# Nanobody design against the phosphohistidine phosphatase SixA

A phenylalanine on a helix marked the binding site on SixA from Geovibrionaceae, with aliphatic side chains, acidic residues and a serine-containing loop nearby.

Target sequence: MEKTGGKSLFNVRINQVNVMRQYFIRHAHAQERHEWEEDDMLRPLTAEGKRRMELAARRYFSMYPAPYHVVTSEAVRAMQTAEIVCGVTKGELVREPLLNPGADIACWLEAVKKLPGNTTTAFVGHEPDMTDFLSFYMAGSSMEIVLKKGSICHLENRHLVNLVQQKLLTD

Starting nanobody: EVQLVESGGGLVQAGESLRLSCAASGSLDNVLAVGWYRQPPGKQREGVAAITKSGTTAYAESVKGRFAISKANAKNTVYLQMNSLRPEDTAVYYCKVFGRRYDYWGQGTQVTVSS

The predicted pose of the binder on its target:
Amino acid sequence: MEKTGGKSLFNVRINQVNVMRQYFIRHAHAQERHEWEEDDMLRPLTAEGKRRMELAARRYFSMYPAPYHVVTSEAVRAMQTAEIVCGVTKGELVREPLLNPGADIACWLEAVKKLPGNTTTAFVGHEPDMTDFLSFYMAGSSMEIVLKKGSICHLENRHLVNLVQQKLLTD
Amino acid sequence: EVQLVESGGGLVQAGESLRLSCAASGSLDNVLAVGWYRQPPGKQREGVAAITKSGTTAYAESVKGRFAISKANAKNTVYLQMNSLRPEDTAVYYCKVFGRRYDYWGQGTQVTVSS
């Protein structure tokens, strides 16, 4: 039961802790670059990449809150990953060119700031862009972070809660 | 490995300007960001300004509109232009490079602003 605003000094409203929950997801396994002859932005996920991403998303988001928005790079492999996550979580897919491959820390910071601070959002992007950003975002310091394809880095109020490689969710 | 040498500090009167330089021993082209930090007497080190690889800048609220960070990649140098200095800007100023693997810090340069 939640109360709004007190009319006297002794009414204590139960304050909800504002939690900014963010998931940073590296796109799932895509076709090999050396086998892809078209624009790299169009390079899609493999069938196995799609299957493993769906299993991982189902497992992870059965244990942790589903994102209301899934913000994704426009690269096809990222959009397909985001679509799979949205299918599992029922979140709204949001295209964000700031997350396209080659994005620097400033692009990632701008994208992250566009959403309200008390919501749950997933961001789908590329390496090394995402872990470069995450080391700055979490620590303000250099940190070598391994985030494999389809893996999830989970922050709450910029604190690291989980970094889970996809293999642990699917094997 | 990158070494950083700050210069340009000194004693100035309130309202005056200083320009700090941070010369790097290696290329700044591929670092993630470069920043200026300061440590006022008896206080913790705090961020002042930063510039990312793409050239986007950020500033502490206390220095917005007075300080400007810039980078000259051809010279492997980062600058901090400090205008309208105040006594509370008195600190040792440090340059920091945020690389992918390692951070690098300079030795610091003293800035003292007298009233």
């Amino acid at each position: 039961m939640e109360k709004t605003g007190g009319k006297s000094l002794f009414n204590v409203r139960i304050n909800q802790v504002n939690v900014m929950r963010q998931y940073f997801i590296r796109h799932a396994h895509a076709q090999e670059r050396h086998e892809w002859e078209e624009d790299d932005m169009l390079r899609p996920l493999t069938a196995e990449g799609k299957r493993r991403m769906e299993l991982a998303a189902r497992r992870y988001f059965s244990m942790y809150p589903a994102p209301y928005h899934v913000v994704t790079s426009e690269a096809v492999r990222a959009m397909q990953t985001a679509e799979i996550v949205c299918g599992v979580t029922k979140g709204e897919l949001v295209r964000e060119p700031l997350l396209n491959p080659g994005a620097d820390i400033a692009c990632w910071l701008e994208a992250v700031k566009k959403l309200p601070g008390n919501t749950t959002t997933a961001f789908v992007g590329h390496e090394p862009d995402m872990t470069d950003f995450l080391s700055f975002y979490m620590a303000g310091s250099s940190m070598e972070i391994v985030l494999k394809k389809g893996s999830i880095c989970h922050l709450e109020n910029r604190h690291l809660v989980n970094l889970v490689q996809q293999k642990l969710l699917t094997d | 490995e990158v070494q950083l040498v700050e210069s340009g500090g000194g004693l100035v009167q309130a309202g005056e300007s200083l320009r700090l330089s941070c010369a790097a021993s290696g290329s700044l082209d591929n670092v993630l960001a470069v920043g200026w930090y300061r440590q006022p007497p008896g206080k913790q080190r705090e961020g002042v300004a930063a510039i990312t690889k793409s050239g986007t800048t950020a500033y502490a609220e206390s220095v917005k509109g007075r300080f400007a960070i810039s980078k000259a990649n051809a010279k492997n140098t980062v600058y901090l232009q400090m205008n309208s200095l105040r006594p509370e800007d008195t600190a040792v100023y440090y340059c920091k490079v945020f690389g992918r693997r390692y951070d690098y810090w300079g030795q610091g340069t003293q800035v003292t602003v007298s009233s």

All structures were computed, and each change in binding reflects a model's rating of the predicted interface, not a measurement. Numbering runs sequentially along each chain rather than by an antibody scheme. Each variant mutated the baseline, meaning the best nanobody so far, and its mutations were discarded unless it became the new baseline.

## 1. Positions 52, 100, 102 and 103

The mutations were Thr52 to Met, Arg100 to Tyr, Tyr102 to Val and Asp103 to Arg. On the target, Thr52 had hydrogen-bonded to Asp104, Tyr102 to Ser142, and Asp103 to Ser141 and Ser142, while Arg100 had formed a salt bridge with Asp132.

Predicted affinity decreased, and no reliable binding geometry emerged. Removing several polar pairings at once was probably responsible.

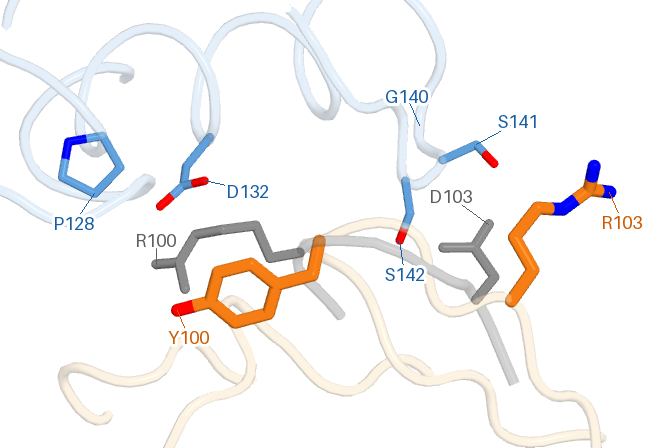
Asp103 to Arg and Arg100 to Tyr, overlaid on the baseline pose near target Asp132 and Ser142, with old side chains gray, new ones orange and target residues blue. These views use one predicted model apiece and draw its polar contacts as dashes; the text counts only contacts that most of the models share.

## 2. Positions 53, 54, 98 and 102

This variant combined Lys53 to Ser, Ser54 to Lys, Phe98 to Leu and Tyr102 to Ser. Lys53 had grazed target Asp104, to which Ser54 hydrogen-bonded. Phe98 had rested on target Phe136 and Gly140, and the Tyr102 backbone had bonded to Ser142.

It underperformed in silico and could not be placed with confidence, leaving the cause unclear.

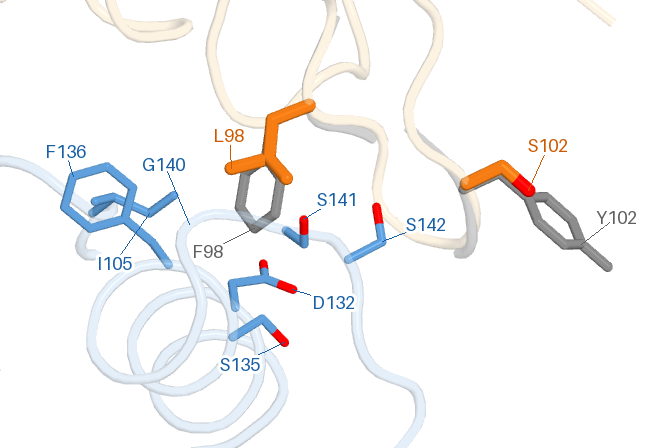
Phe98 to Leu and Tyr102 to Ser near target Phe136 and Ser142.

## 3. Positions 54, 58, 101 and 102

Ser54 to Lys and Tyr102 to Val returned, alongside Ala58 to Ile and Arg101 to His. On the target, Ser54 had bonded to Asp104, Tyr102 to Ser142 and Arg101 to Glu144. Ala58, in CDR2, had lacked a steady partner.

The modelled interface improved greatly, making this the baseline. In a shifted pose, Ile58 lay against target Ala106, Leu109 and Phe136. Lys54 hydrogen-bonded to the target's Gly102 backbone, His101 to its Ser142 and Glu144, and Val102 kept the backbone bond. Binder Lys96 also gained a bond to target Ser141. Burying hydrophobic surface under the larger isoleucine plausibly helped, though no mutation was isolated.

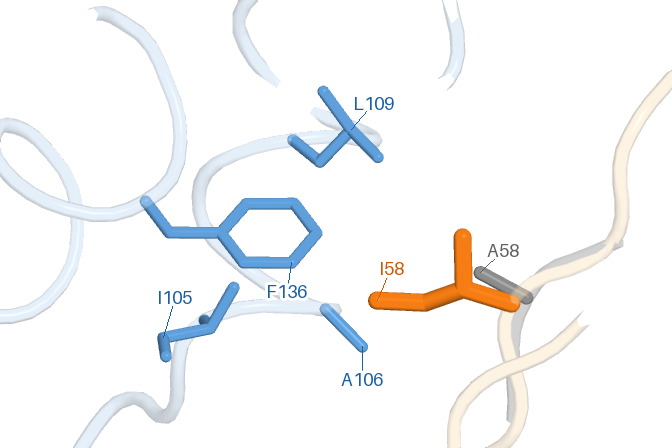
Ala58 to Ile near target Ala106, Leu109 and Phe136, with the old binder overlaid on the new pose.

## 4. Positions 32 and 52

Leu32 to His altered a CDR1 contact with target Ile105 and Asp132, and Thr52 to Leu replaced a hydrogen-bond partner of target Asp104.

Predicted affinity fell sharply, with no dependable pose. Histidine may have suited Ile105 poorly, and leucine lacked the hydroxyl to pair with Asp104.

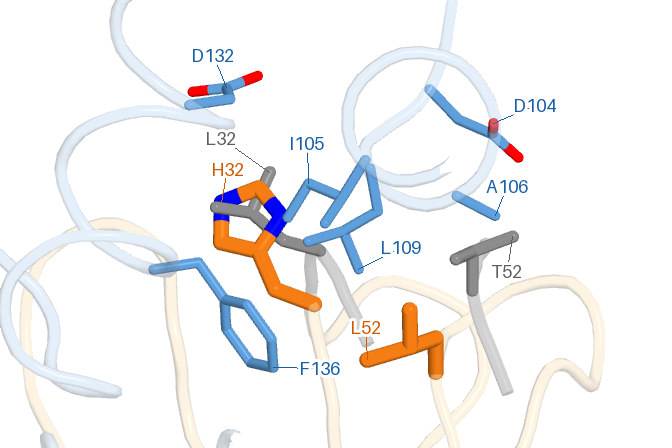
Thr52 to Leu and Leu32 to His near target Asp104 and Ile105.

## 5. Positions 96, 98, 99 and 103

CDR3 received Lys96 to Arg, Phe98 to Tyr, Gly99 to Ala and Asp103 to Phe. The original residues had lined the target's Gly140–Ser142 loop, with Lys96 and Asp103 supplying hydrogen bonds.

The modelled interface deteriorated severely and its geometry became uncertain. Phenylalanine could not reproduce the aspartate's side-chain bonds, a likely contributor.

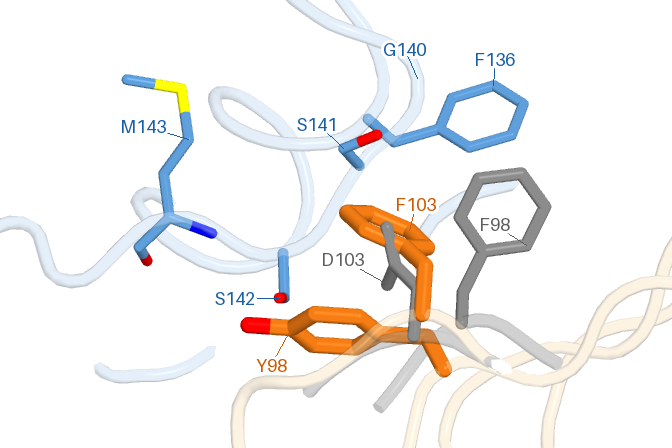
Phe98 to Tyr and Asp103 to Phe, overlaid on the baseline pose near target Phe136 and Ser141.

## 6. Positions 56, 96, 98 and 99

Thr56 to Ile accompanied Lys96 to Tyr, Phe98 to Tyr and Gly99 to Pro. On the target, Thr56 had touched Ala106, Lys96 had bonded to Gly140 and Ser141, Phe98 had met Phe136, and Gly99 had skimmed Ser142.

The set was predicted to weaken binding greatly and gave no trustworthy pose. Losing the lysine's amine or stiffening CDR3 with proline might explain this.

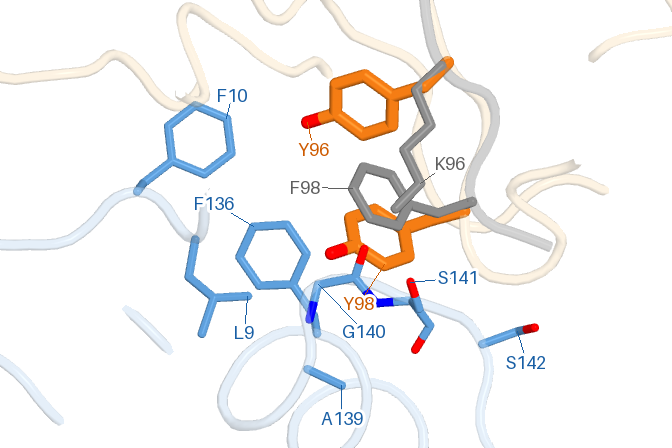
Phe98 to Tyr and Lys96 to Tyr, overlaid on the baseline pose near target Phe136 and Gly140.

## 7. Positions 56 and 98

Thr56 to Asn changed the residue against target Ala106, and Phe98 to Leu the one against target Phe136, Gly140 and Ser141.

Predicted affinity increased, and both mutations entered the baseline. Asn56 hydrogen-bonded to target Asp104, while Leu98 covered target Phe136, Ser141 and Ser142. The amide's new bond or the smaller leucine's fit may have helped, despite binder Lys64 now sitting near the like-charged target Lys113.

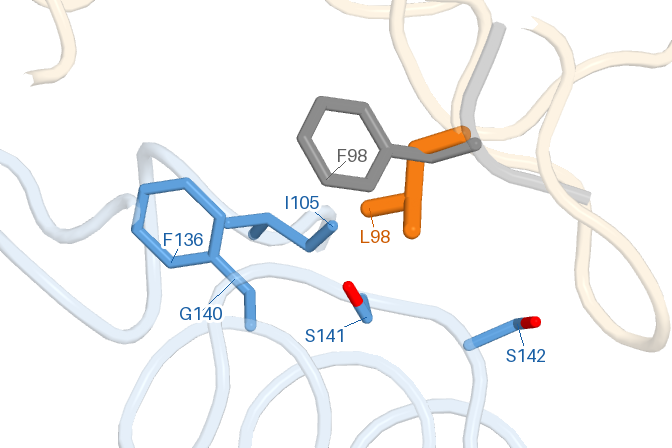
Phe98 to Leu near target Phe136, Ser141 and Ser142.

## 8. Positions 58 and 98

Ile58 to Val shortened a side chain touching target Phe10, Ala106, Leu109 and Phe136. Leu98 to His changed another neighbor of Phe136.

Predicted affinity stayed about level, so the baseline stood. Val58 no longer reached Phe136 and binder Lys96 lost its bond to target Ser141, but His98 hydrogen-bonded to target Ser135. Gains and losses perhaps cancelled.

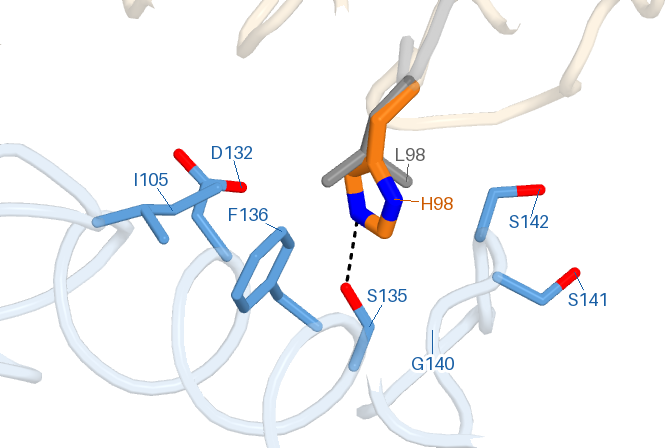
Leu98 to His near target Ser135 and Phe136.

## 9. Positions 32 and 103

Leu32 to Ile reshaped the contact with target Ile105 and Asp132, while Asp103 to Arg reversed the charge facing target Ser141 and Ser142.

The variant underperformed badly in silico, with no well-defined pose. Arginine could not accept hydrogen bonds as aspartate had, although isoleucine's different branching may also have mattered.

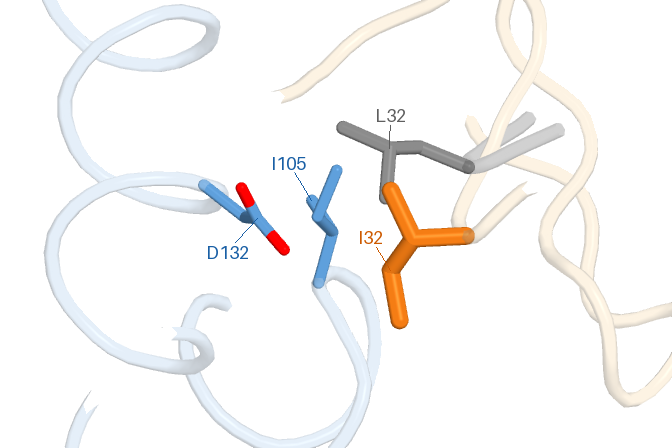
Leu32 to Ile near target Ile105 and Asp132.

## 10. Positions 52 and 102

Thr52 to Ser removed a methyl group beside target Asp104. Val102 to Tyr restored the original residue where the backbone bonded to target Ser142.

Predicted affinity decreased. Both positions kept their contacts, and although binder Asp103 lost a bond to Ser142, the contacts offered no clear explanation.

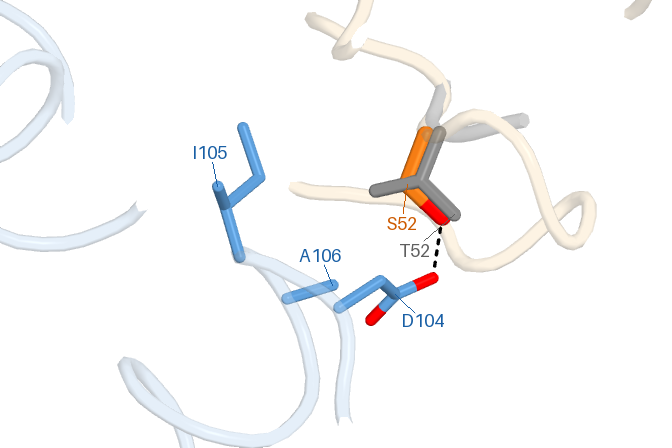
Thr52 to Ser near target Asp104 and Ala106.

## 11. Positions 32 and 103

Leu32 to Arg was paired with Asp103 to Ser. Leu32 had leaned on target Ile105 and Asp132, and Asp103 had engaged target Ser141 and Ser142.

The modelled interface deteriorated markedly, leaving the placement unresolved. Any attraction between arginine and Asp132 apparently failed to offset losing the leucine and the carboxylate.

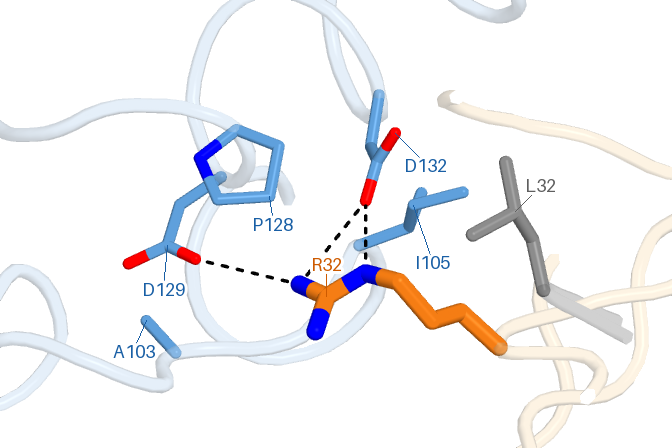
Leu32 to Arg near target Ile105 and Asp132.

## 12. Positions 50 and 100

Ala50 to Thr enlarged a residue touching target Phe10. Arg100 to Asn replaced one that lay against target Pro128 and formed a salt bridge with Asp132.

Predicted affinity dropped steeply. The pose shifted, with Thr50 meeting target Phe136 and Asn100 only brushing target Ser142 and Glu144. The lost salt bridge was a plausible cause, as was crowding by threonine.

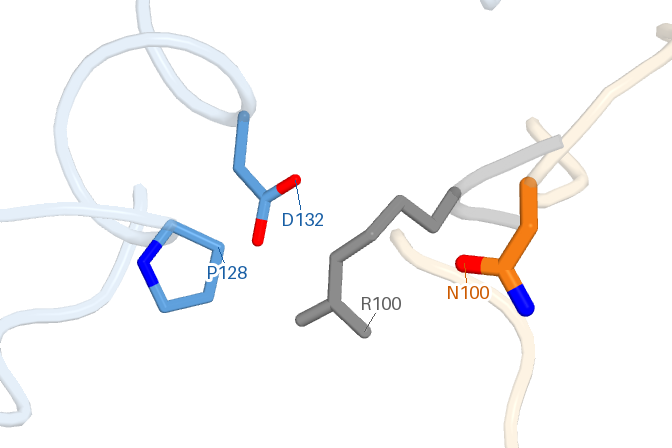
Arg100 to Asn near target Pro128 and Asp132.

## 13. Positions 29 and 33

Asp29 to Pro and Ala33 to Leu changed CDR1 residues that had made no consistent target contact.

The variant outperformed the baseline in silico and replaced it. Leu33 reached target Ile105 and Phe136, probably extending the hydrophobic contact. Pro29 stayed off the interface but could have influenced the loop's shape.

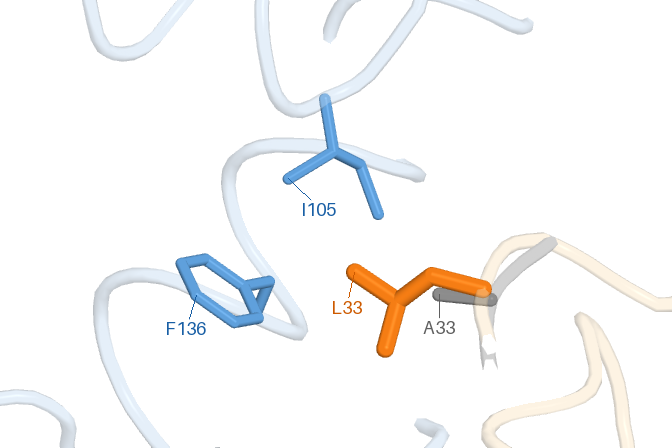
Ala33 to Leu near target Ile105 and Phe136.

## 14. Positions 56, 98, 101 and 102

The mutations were Asn56 to Ser, Leu98 to Phe, His101 to Arg and Val102 to Thr. On the target, Asn56 had bonded to Asp104 and His101 to Ser142 and Glu144, while Leu98 had met Phe136 and Val102 had grazed Ser142.

Together they were predicted to weaken binding. Phe98 touched more of the target and Thr102 made a backbone bond to Ser142. However, Ser56 kept only its hydrogen bond and Arg101 lost the histidine's bonds, which may have outweighed those gains.

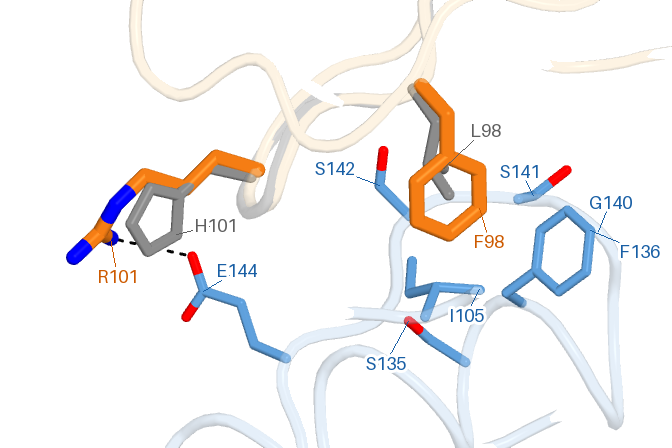
Leu98 to Phe and His101 to Arg near target Phe136 and Glu144.

## 15. Positions 56 and 99

Asn56 to Arg replaced a partner of target Asp104, and Gly99 to Thr added bulk at a faint contact with target Ser142.

The modelled interface deteriorated. Arg56 lay on target Ala106 and Cys107 instead of pairing with Asp104, perhaps being too long for that bond. Thr99 remained peripheral.

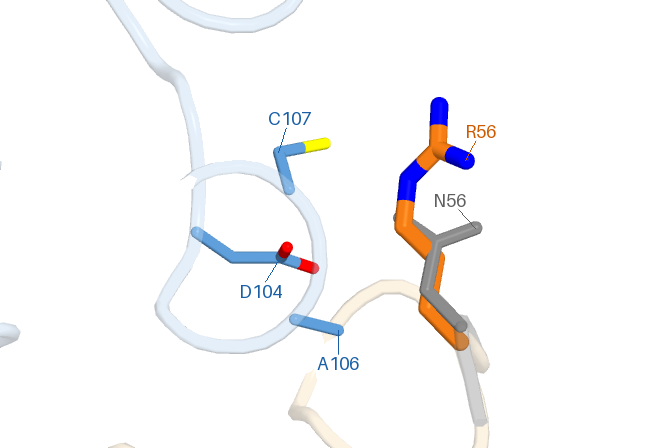
Asn56 to Arg near target Asp104, Ala106 and Cys107.

## 16. Positions 56 and 96

Asn56 to Thr and Lys96 to Arg changed hydrogen-bond donors, the first to target Asp104 and the second to target Gly140 and Ser141.

Predicted affinity decreased greatly. The bonds to Asp104 and Gly140 survived, but that to Ser141 did not, and binder Ile58 and Leu98 both lost target Phe136. The bulkier arginine may have disturbed the neighboring packing.

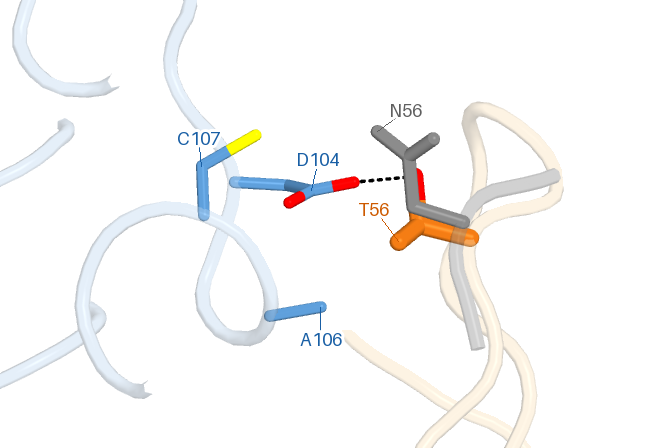
Asn56 to Thr near target Asp104 and Ala106.

## 17. Positions 32, 33, 50 and 102

This variant carried Leu32 to Asp, Leu33 to Lys, Ala50 to Pro and Val102 to Ile. The leucines had covered target Ile105, Asp132 and Phe136, whereas Ala50 and Val102 had made little or no contact.

It underperformed heavily in silico, yielding no credible pose. Charges against hydrophobic surface, including an acid beside target Asp132, were likely unfavorable.

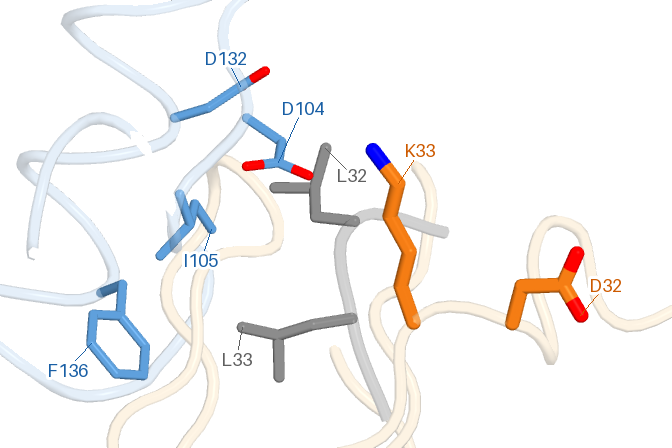
Leu32 to Asp and Leu33 to Lys, overlaid on the baseline pose near target Ile105, Asp132 and Phe136.

## 18. Positions 57 and 101

Thr57 to Val changed a marginal contact with target Ala106, and His101 to Phe replaced a hydrogen-bond partner of target Ser142 and Glu144.

Predicted affinity was essentially unchanged, and neither mutation was kept. Val57 stayed marginal, while Phe101 retained the backbone bond to Ser142 and rested against Glu144, suggesting that the side-chain bond was replaceable.

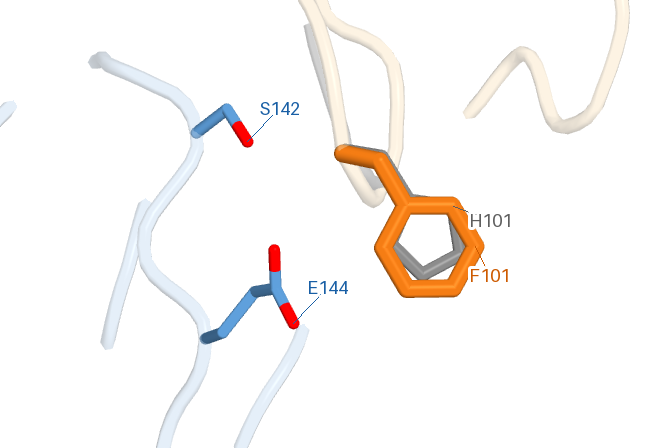
His101 to Phe near target Ser142 and Glu144.

## The resulting design and what the predictions favored

Variant 13 was best overall, with a confidently modelled interface and far higher predicted affinity than the start. It carried Asp29 to Pro, Ala33 to Leu, Ser54 to Lys, Thr56 to Asn, Ala58 to Ile, Phe98 to Leu, Arg101 to His and Tyr102 to Val.

Final sequence: EVQLVESGGGLVQAGESLRLSCAASGSLPNVLLVGWYRQPPGKQREGVAAITKKGNTIYAESVKGRFAISKANAKNTVYLQMNSLRPEDTAVYYCKVLGRHVDYWGQGTQVTVSS

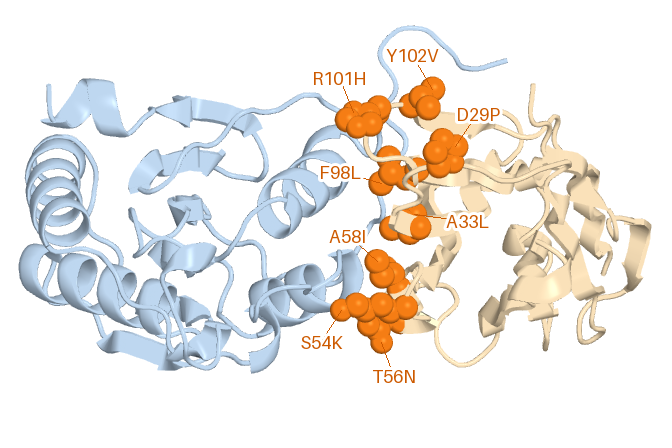
The final complex, with the target pale blue, the binder pale orange and side chains differing from the start as orange spheres.

Mutations always came in groups, so preferences at single positions remained inferences. The predictions favored aliphatic side chains over target Ile105, Ala106, Leu109 and Phe136, supplied by binder Leu32, Leu33, Ile58 and Leu98. Around these they favored polar partners: compact donors Thr52 and Asn56 for target Asp104, basic Arg100 for target Asp132, and Lys96 and Asp103 for the target's Gly140–Ser142 loop. Binder positions 57 and 101 allowed some variation.

The predictions argued against replacing binder Leu32, Lys96, Arg100 or Asp103, putting charges on the hydrophobic patch, or enlarging binder Ala50 or Gly99.